# Nanobody substitutions at a helical surface of a bacterial DUF4911 protein

The nanobody covers a mostly helical surface of its target, a bacterial DUF4911 domain-containing protein. Aromatic and aliphatic side chains form the middle of this patch, with charged and polar groups around them. All structures and changes in binding described here come from computation, not experiment.

Target sequence: MPKASTKRYYRIDRREVHFLKFILEGYSGVAVMRTLDPQNGFVVLYVSPGCEKEVDMILSDLKGQIRIEKAELLEREGL

Starting nanobody sequence: QVQLQESGGGLVQPGGSLRLSCAASGRSISDSILSWFRQAPGKEREFVAVAGRRPGITFYADSVQGRFTVSRDDAKNTVYLQMNSLKPEDTAVYYCAILVVDEYDNEEVYWGQGTQVTVSA

A model of the two together, with the target as the first chain:
Amino acid sequence: MPKASTKRYYRIDRREVHFLKFILEGYSGVAVMRTLDPQNGFVVLYVSPGCEKEVDMILSDLKGQIRIEKAELLEREGL
Amino acid sequence: QVQLQESGGGLVQPGGSLRLSCAASGRSISDSILSWFRQAPGKEREFVAVAGRRPGITFYADSVQGRFTVSRDDAKNTVYLQMNSLKPEDTAVYYCAILVVDEYDNEEVYWGQGTQVTVSA
Repeated sequence: MPKASTKRYYRIDRREVHFLKFILEGYSGVAVMRTLDPQNGFVVLYVSPGCEKEVDMILSDLKGQIRIEKAELLEREGL
Repeated sequence: QVQLQESGGGLVQPGGSLRLSCAASGRSISDSILSWFRQAPGKEREFVAVAGRRPGITFYADSVQGRFTVSRDDAKNTVYLQMNSLKPEDTAVYYCAILVVDEYDNEEVYWGQGTQVTVSA
């Protein structure tokens, strides 16, 4: 079976949503981000198959500058 | 309408330094996300560096981390890329880009025409 994209849910500083989106979508197409709740900074990332480590590295590099938290409750709801 | 003009490219030896400038006109950059991309011959354009709207918020491609520094001078309406410890693989046309976000969260990206950087003995 072909691999499908992976959904990942985060809460981030709402002031930096467009910054993170720009990086992910401009950085060789490793993920597409959709904003679920712009007021509270809830987003979902559709991570391209095979790009999981690259997305992890990008998010790890940013955590020192931007609050990025997993939103596991939203993940269980499948939003 | 926003226009962007890159400058500062050229030929440099490995290990050398260059400082690229991108002068914006038609709009203040003070609330914009500012970035640099590059495109080597026969390759797709790739991300290099980005500066967020808030001071100190930056992100760099792994290949340039620690060697390149993006900065802004809002008074001159200019974004810079300081490139140190240049390597032959840094050879490319460098483009600046500005992301503007309006009050409705719509995004618009403006691109410059590019400046050539060649790193060769």

Numbering is sequential along each chain and follows no antibody scheme. Substitutions are always in the nanobody. Each variant is compared with the template, the best design up to that point, which is initially the starting sequence.

## The CDR3 edge and the hydrophobic patch

With D105→T/E107→T, computed binding goes down. In the template, both CDR3 carboxylates hydrogen-bond to target H18, and E107 also forms a salt bridge with target K21. The variant cannot be placed reliably on the target. Threonine is uncharged and has little reach, so it may fail to sustain these polar links.

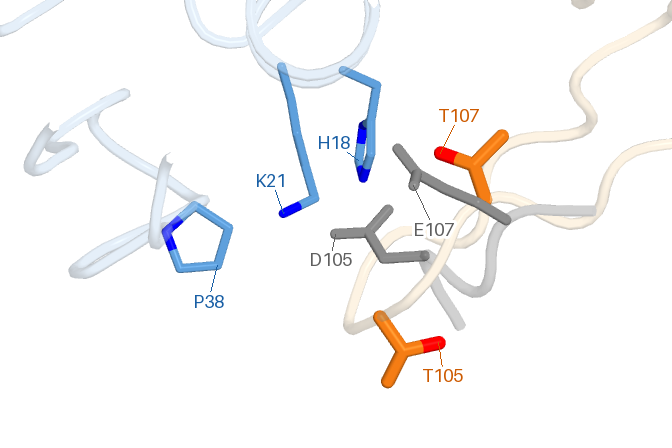
D105→T/E107→T near target H18, K21 and P38, with old side chains in gray, new ones in orange and target residues in blue. Here and below, any dashes link polar atoms that lie close in one sampled model; the discussion ignores those that don't recur across predictions.

Computed binding falls sharply for I57→Y/T58→S. In CDR2, I57 rests against target F19 and Q65, while T58 makes a backbone hydrogen bond to that glutamine. No dependable pose emerges. Serine retains the backbone groups, which makes the bulky tyrosine the likelier cause, though neither is tested alone.

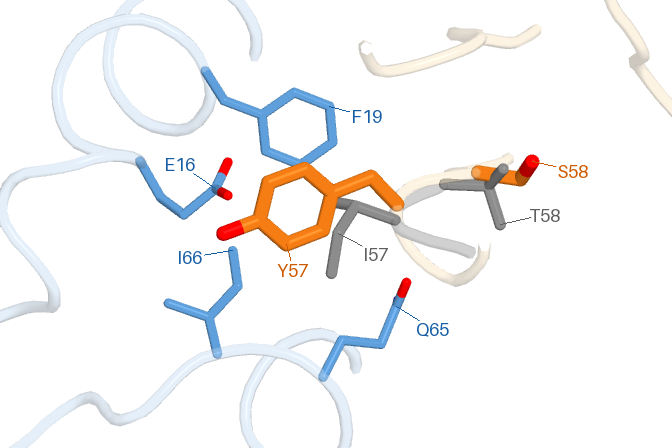
I57→Y/T58→S, laid onto the template's pose, with target E16, F19, Q65 and I66.

The CDR1 pair I33→A/L34→A sends computed binding far down. I33 lies against target H18 and F19, whereas L34 has no consistent target contact. The variant's placement is uncertain. Trimming both to methyl groups could remove interface packing and weaken the nanobody's own core.

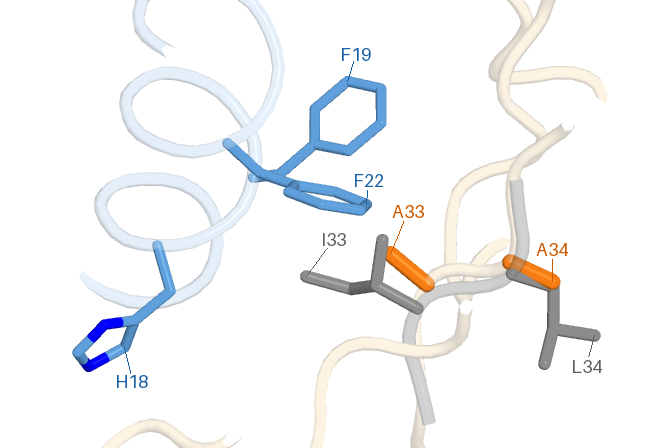
I33→A/L34→A with target H18, F19 and F22.

V50→K brings a large drop in computed binding. This CDR2 valine sits among target F19, F22 and I23, and with lysine there the complex has no well-defined arrangement. A long, charged side chain probably fits poorly in this nonpolar cluster, where it would lose water without gaining a counter-charge.

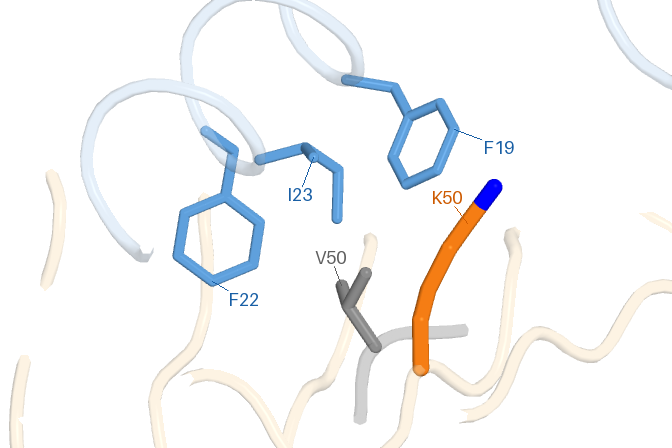
V50→K with target F19, F22 and I23.

For R53→F/F59→D, computed binding goes down steeply. In CDR2, R53 only grazes target R15 and H18, but F59 lies across target I23, Y27, I58, D61 and L62. The variant yields no trustworthy pose. Aspartate would replace that ring with a negative charge near target D61, a plausible penalty that cannot be separated from the effect of F53.

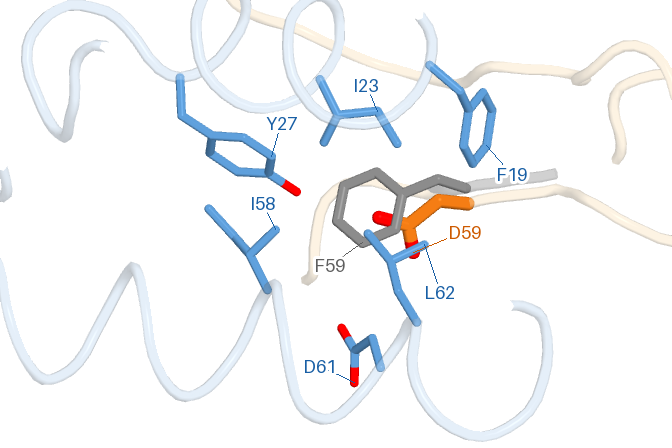
F59→D with target F19, I23, Y27, I58, D61 and L62.

## The CDR loops around target E16, H18 and F19

With R54→S/V101→F, computed binding goes up. In CDR2, R54 forms salt bridges with target D13 and E16 but also sits close to the like charge of target R15. Serine gives up both the bridges and the repulsion, and hydrogen-bonds to E16, including through the backbone. In CDR3, F101 keeps the valine's contact with target H18 and also reaches target K21. Either change could contribute, and both enter the template.

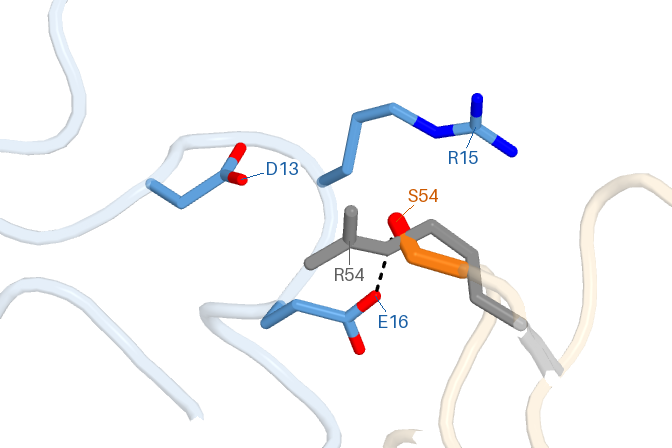
R54→S with target D13, R15 and E16.

Computed binding rises for I33→T/I57→L. Where I33 touches target F19 and F22 in the template, threonine also meets H18. L57 has the same target partners as the isoleucine: E16, F19, Q65 and I66. Nanobody S35 and A97 come against target F22, while T58 loses its backbone bond to target Q65. The smaller threonine may allow closer seating, although its share is not isolated. Both substitutions are carried forward.

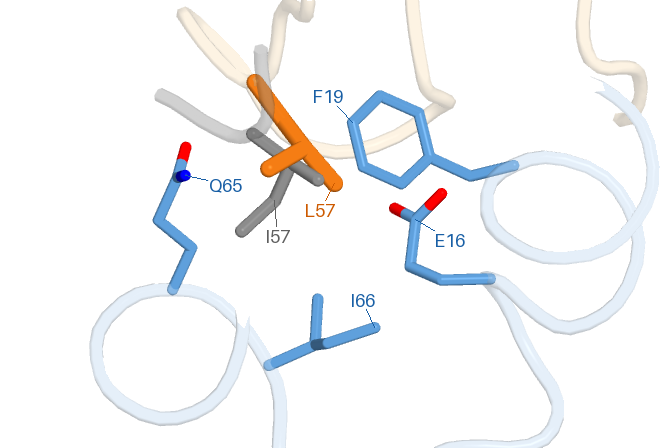
I57→L with target E16, F19, Q65 and I66.

L34→D/L57→I takes computed binding down. Aspartate lacks the leucine's marginal contact with target F22, and I57 keeps target E16, F19 and I66 but not Q65. Nanobody T33 loses target H18 and F19, and A97 loses F22. New salt bridges from nanobody D31 and D105 to target R15 and R14, respectively, evidently do not compensate. A charge at the usually inward-facing position 34 may disturb CDR1.

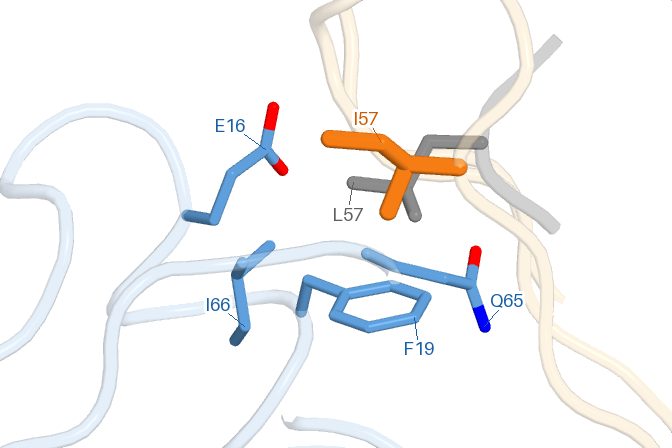
L57→I with target E16, F19, Q65 and I66.

Computed binding drops far below the template's with S54→P/I98→P. S54 hydrogen-bonds to target E16, while I98, at the base of CDR3, just brushes target F22. The variant's position on the target is unresolved. Proline has neither a hydroxyl nor a backbone NH and restricts chain geometry, so either loop could be distorted.

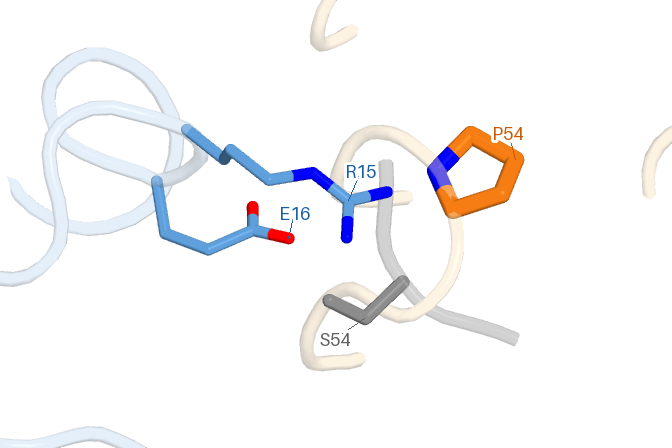
S54→P, laid onto the template's pose, with target R15 and E16.

For T33→I/S54→D, computed binding goes down by a wide margin. The template's T33 touches target H18, F19 and F22, and its S54 bonds to target E16; the variant has no reliable pose. Earlier templates accommodate I33, so suspicion falls more on the aspartate, whose negative charge would face that of E16.

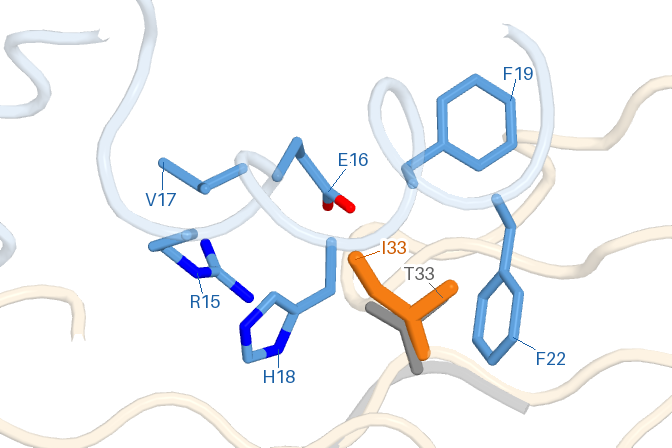
T33→I, laid onto the template's pose, with target R15, E16, V17, H18, F19 and F22.

T33→I/F101→V, which restores two starting residues, lowers computed binding. I33 retains target H18 and F19 but loses F22. The F101 ring, which in this template spans target H18, T35 and P38, gives way to a valine that reaches only H18. Both positions cover less of the target, which may explain the decline.

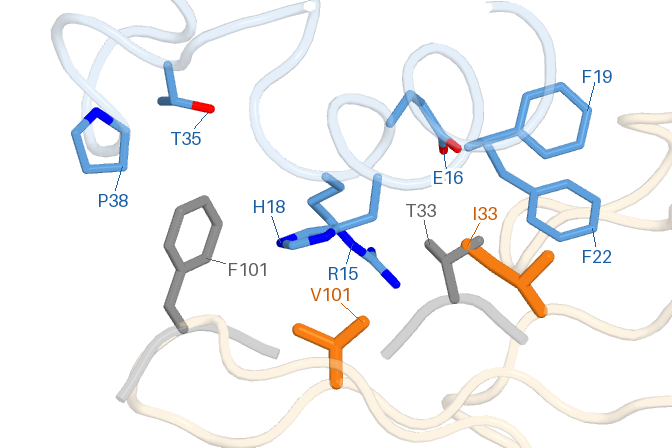
T33→I/F101→V with target R15, E16, H18, F19, F22, T35 and P38.

## The CDR2 face and the region of target K21

A large fall in computed binding follows G52→Y/E107→Q. G52 lies at the limit of contact with target E16 and F19, where a tyrosine ring may not fit. E107 hydrogen-bonds to target H18 and T35 and pairs with K21; glutamine could keep the hydrogen bonds but not the salt bridge. With no credible pose for the variant, both explanations remain open.

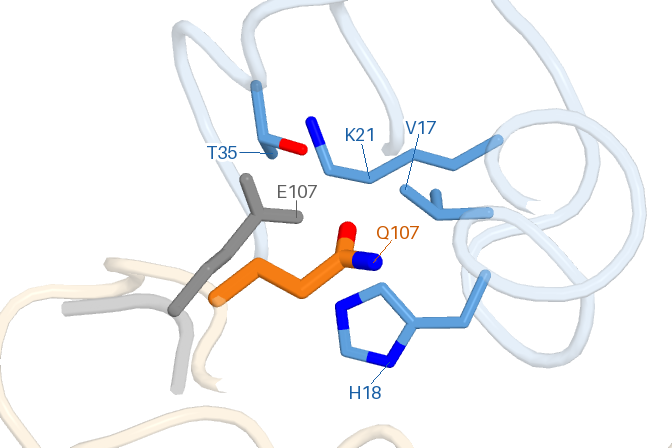
E107→Q, laid onto the template's pose, with target V17, H18, K21 and T35.

F59→V drives computed binding sharply down. The template's ring covers target F19, I23 and L62, and the valine variant cannot be positioned with confidence. Since valine is also nonpolar, this single substitution suggests that the site needs the size or flat shape of phenylalanine as well as its hydrophobicity.

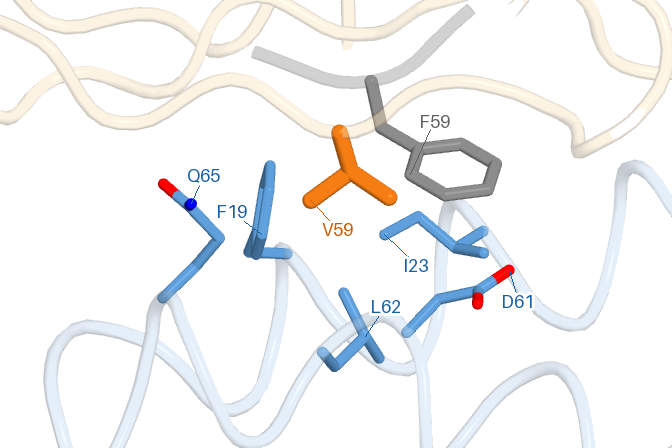
F59→V with target F19, I23, D61, L62 and Q65.

With V50→F/E107→Q, computed binding is much lower. No clear pose is obtained. Phenylalanine may overfill the space that V50 occupies between target F19, F22 and I23, consistent with the result for the long lysine. Glutamine again removes the charge facing target K21, so the loss cannot be assigned to either position.

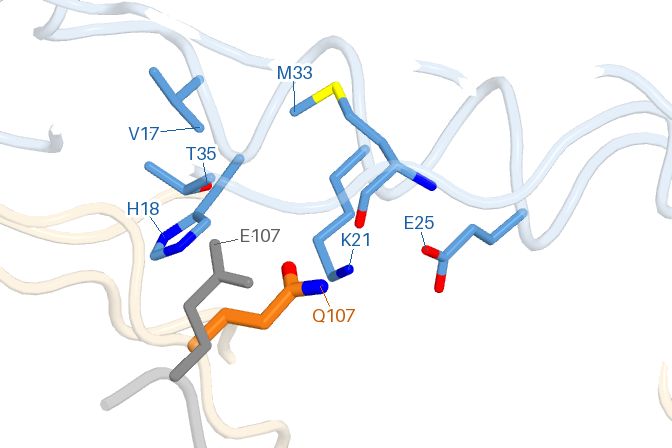
E107→Q, laid onto the template's pose, with target V17, H18, K21, E25, M33 and T35.

Computed binding goes up with R53→Q. The arginine lies against target R15, close to its like charge, and makes a backbone hydrogen bond to target E16. Glutamine keeps the packing on R15 and hydrogen-bonds to that residue's backbone instead. Nanobody S54 and L57 lose their contacts with target E16, so relief of repulsion seems to outweigh those links. Q53 joins the template.

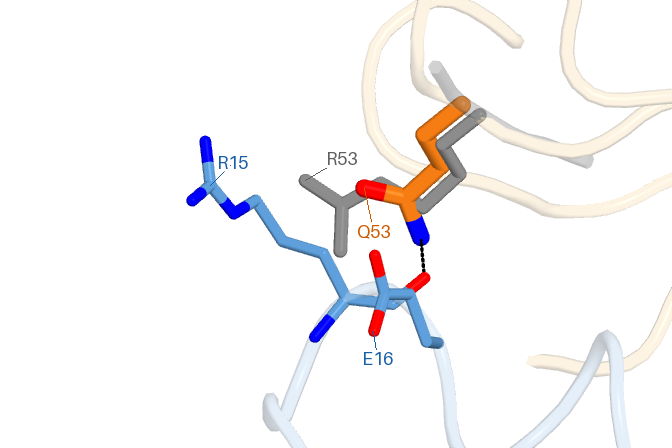
R53→Q with target R15 and E16.

## The surroundings of target H18 and F22

F101→L moves computed binding down. The ring now spans target R14, H18, T35 and P38, whereas leucine touches only H18. Nanobody L99 also loses its backbone hydrogen bond to target H18, although S54 and L57 regain target E16. Like valine, leucine appears too small to bridge the target's helix and its neighboring strand and loop.

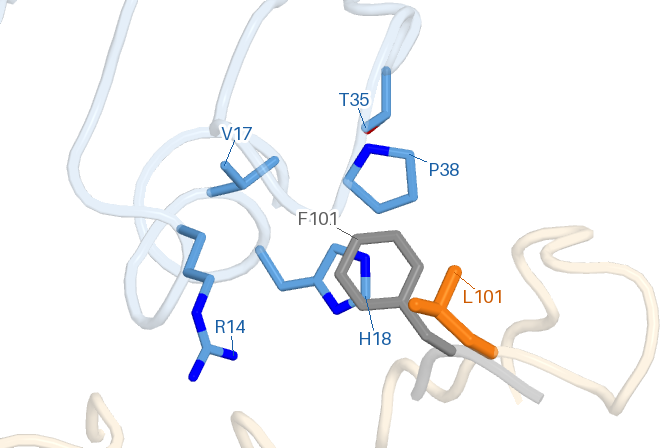
F101→L with target R14, V17, H18, T35 and P38.

Computed binding declines steeply for L99→F. This CDR3 leucine nestles against target H18, K21 and F22 and makes a backbone hydrogen bond to H18. Phenylalanine still touches H18 and F22 but loses K21 and the bond. Elsewhere, nanobody T33 leaves target F22, V50 leaves target I23, and F47 shifts from target G26 to F22 and Y27. The larger ring seems to displace the surrounding interface.

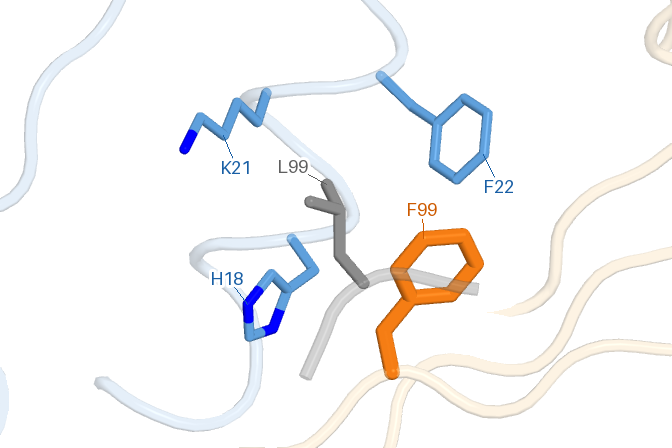
L99→F with target H18, K21 and F22.

G52→S/L57→I leaves computed binding essentially unchanged. Serine turns the glycine's faint contact with target F19 into packing and hydrogen-bonds to target E16, as nanobody S54 now does too. I57 keeps target F19 and I66 but loses Q65. The gains and losses may cancel, and the template is retained.

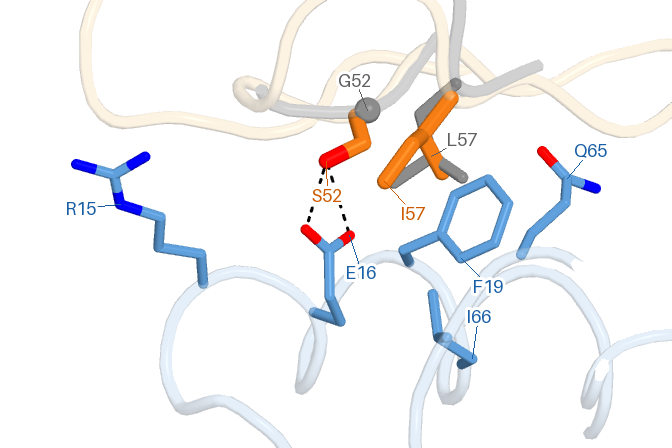
G52→S/L57→I with target R15, E16, F19, Q65 and I66.

For S35→I/F101→L, computed binding goes far down. In CDR1, the small S35 sits against target F22, while F101 covers target R14, H18, T35 and P38. The variant has no convincing pose. Because F101→L alone costs less and keeps a defined pose, the added isoleucine probably deepens the loss, perhaps by crowding target F22.

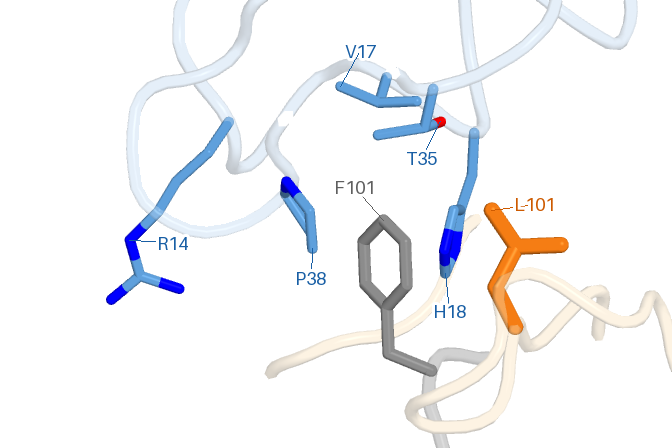
F101→L with target R14, V17, H18, T35 and P38.

## The interface as a whole

The best design overall carries I33→T/R53→Q/R54→S/I57→L/V101→F. Its computed binding is far above that of the starting nanobody, and its interface is predicted with moderate confidence.

Final nanobody sequence: QVQLQESGGGLVQPGGSLRLSCAASGRSISDSTLSWFRQAPGKEREFVAVAGQSPGLTFYADSVQGRFTVSRDDAKNTVYLQMNSLKPEDTAVYYCAILVFDEYDNEEVYWGQGTQVTVSA

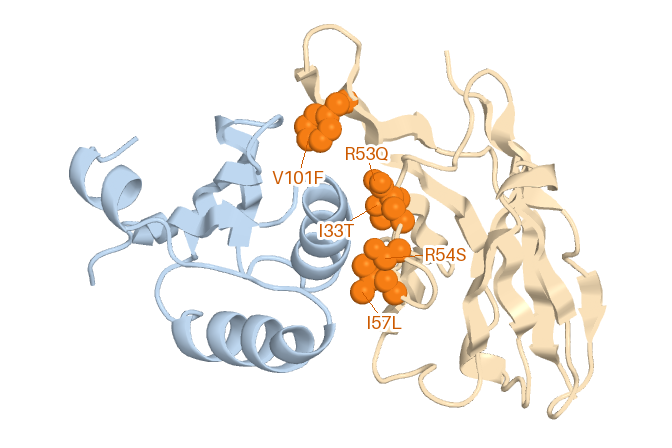
The whole final complex, with the target in pale blue, the nanobody in pale orange and side chains that differ from the start as orange spheres.

The predictions favor a closely fitted, largely nonpolar surface over target F19, F22 and I23. On the nanobody, this means a compact valine at 50, leucine at 99 and phenylalanine at 59, supported by small residues at 33 and 35 and an aliphatic side chain at 57. Phenylalanine at 101 extends the interface across target H18 toward T35 and P38.

At the rim, the models prefer neutral polar residues at nanobody positions 53 and 54, beside target R15 and E16, with the clearest evidence for Q53. Acidic D105 and E107 appear to suit the area around target R14, H18 and K21, although neither is changed alone.

Single substitutions argue against lysine at nanobody position 50, a ring at 99, and smaller aliphatic residues at 59 or 101. Paired substitutions suggest, less firmly, avoiding added bulk at 35, 50 and 57, aromatic residues at 52, acidic residues at 34, 54 and 59, and proline at 54 or 98.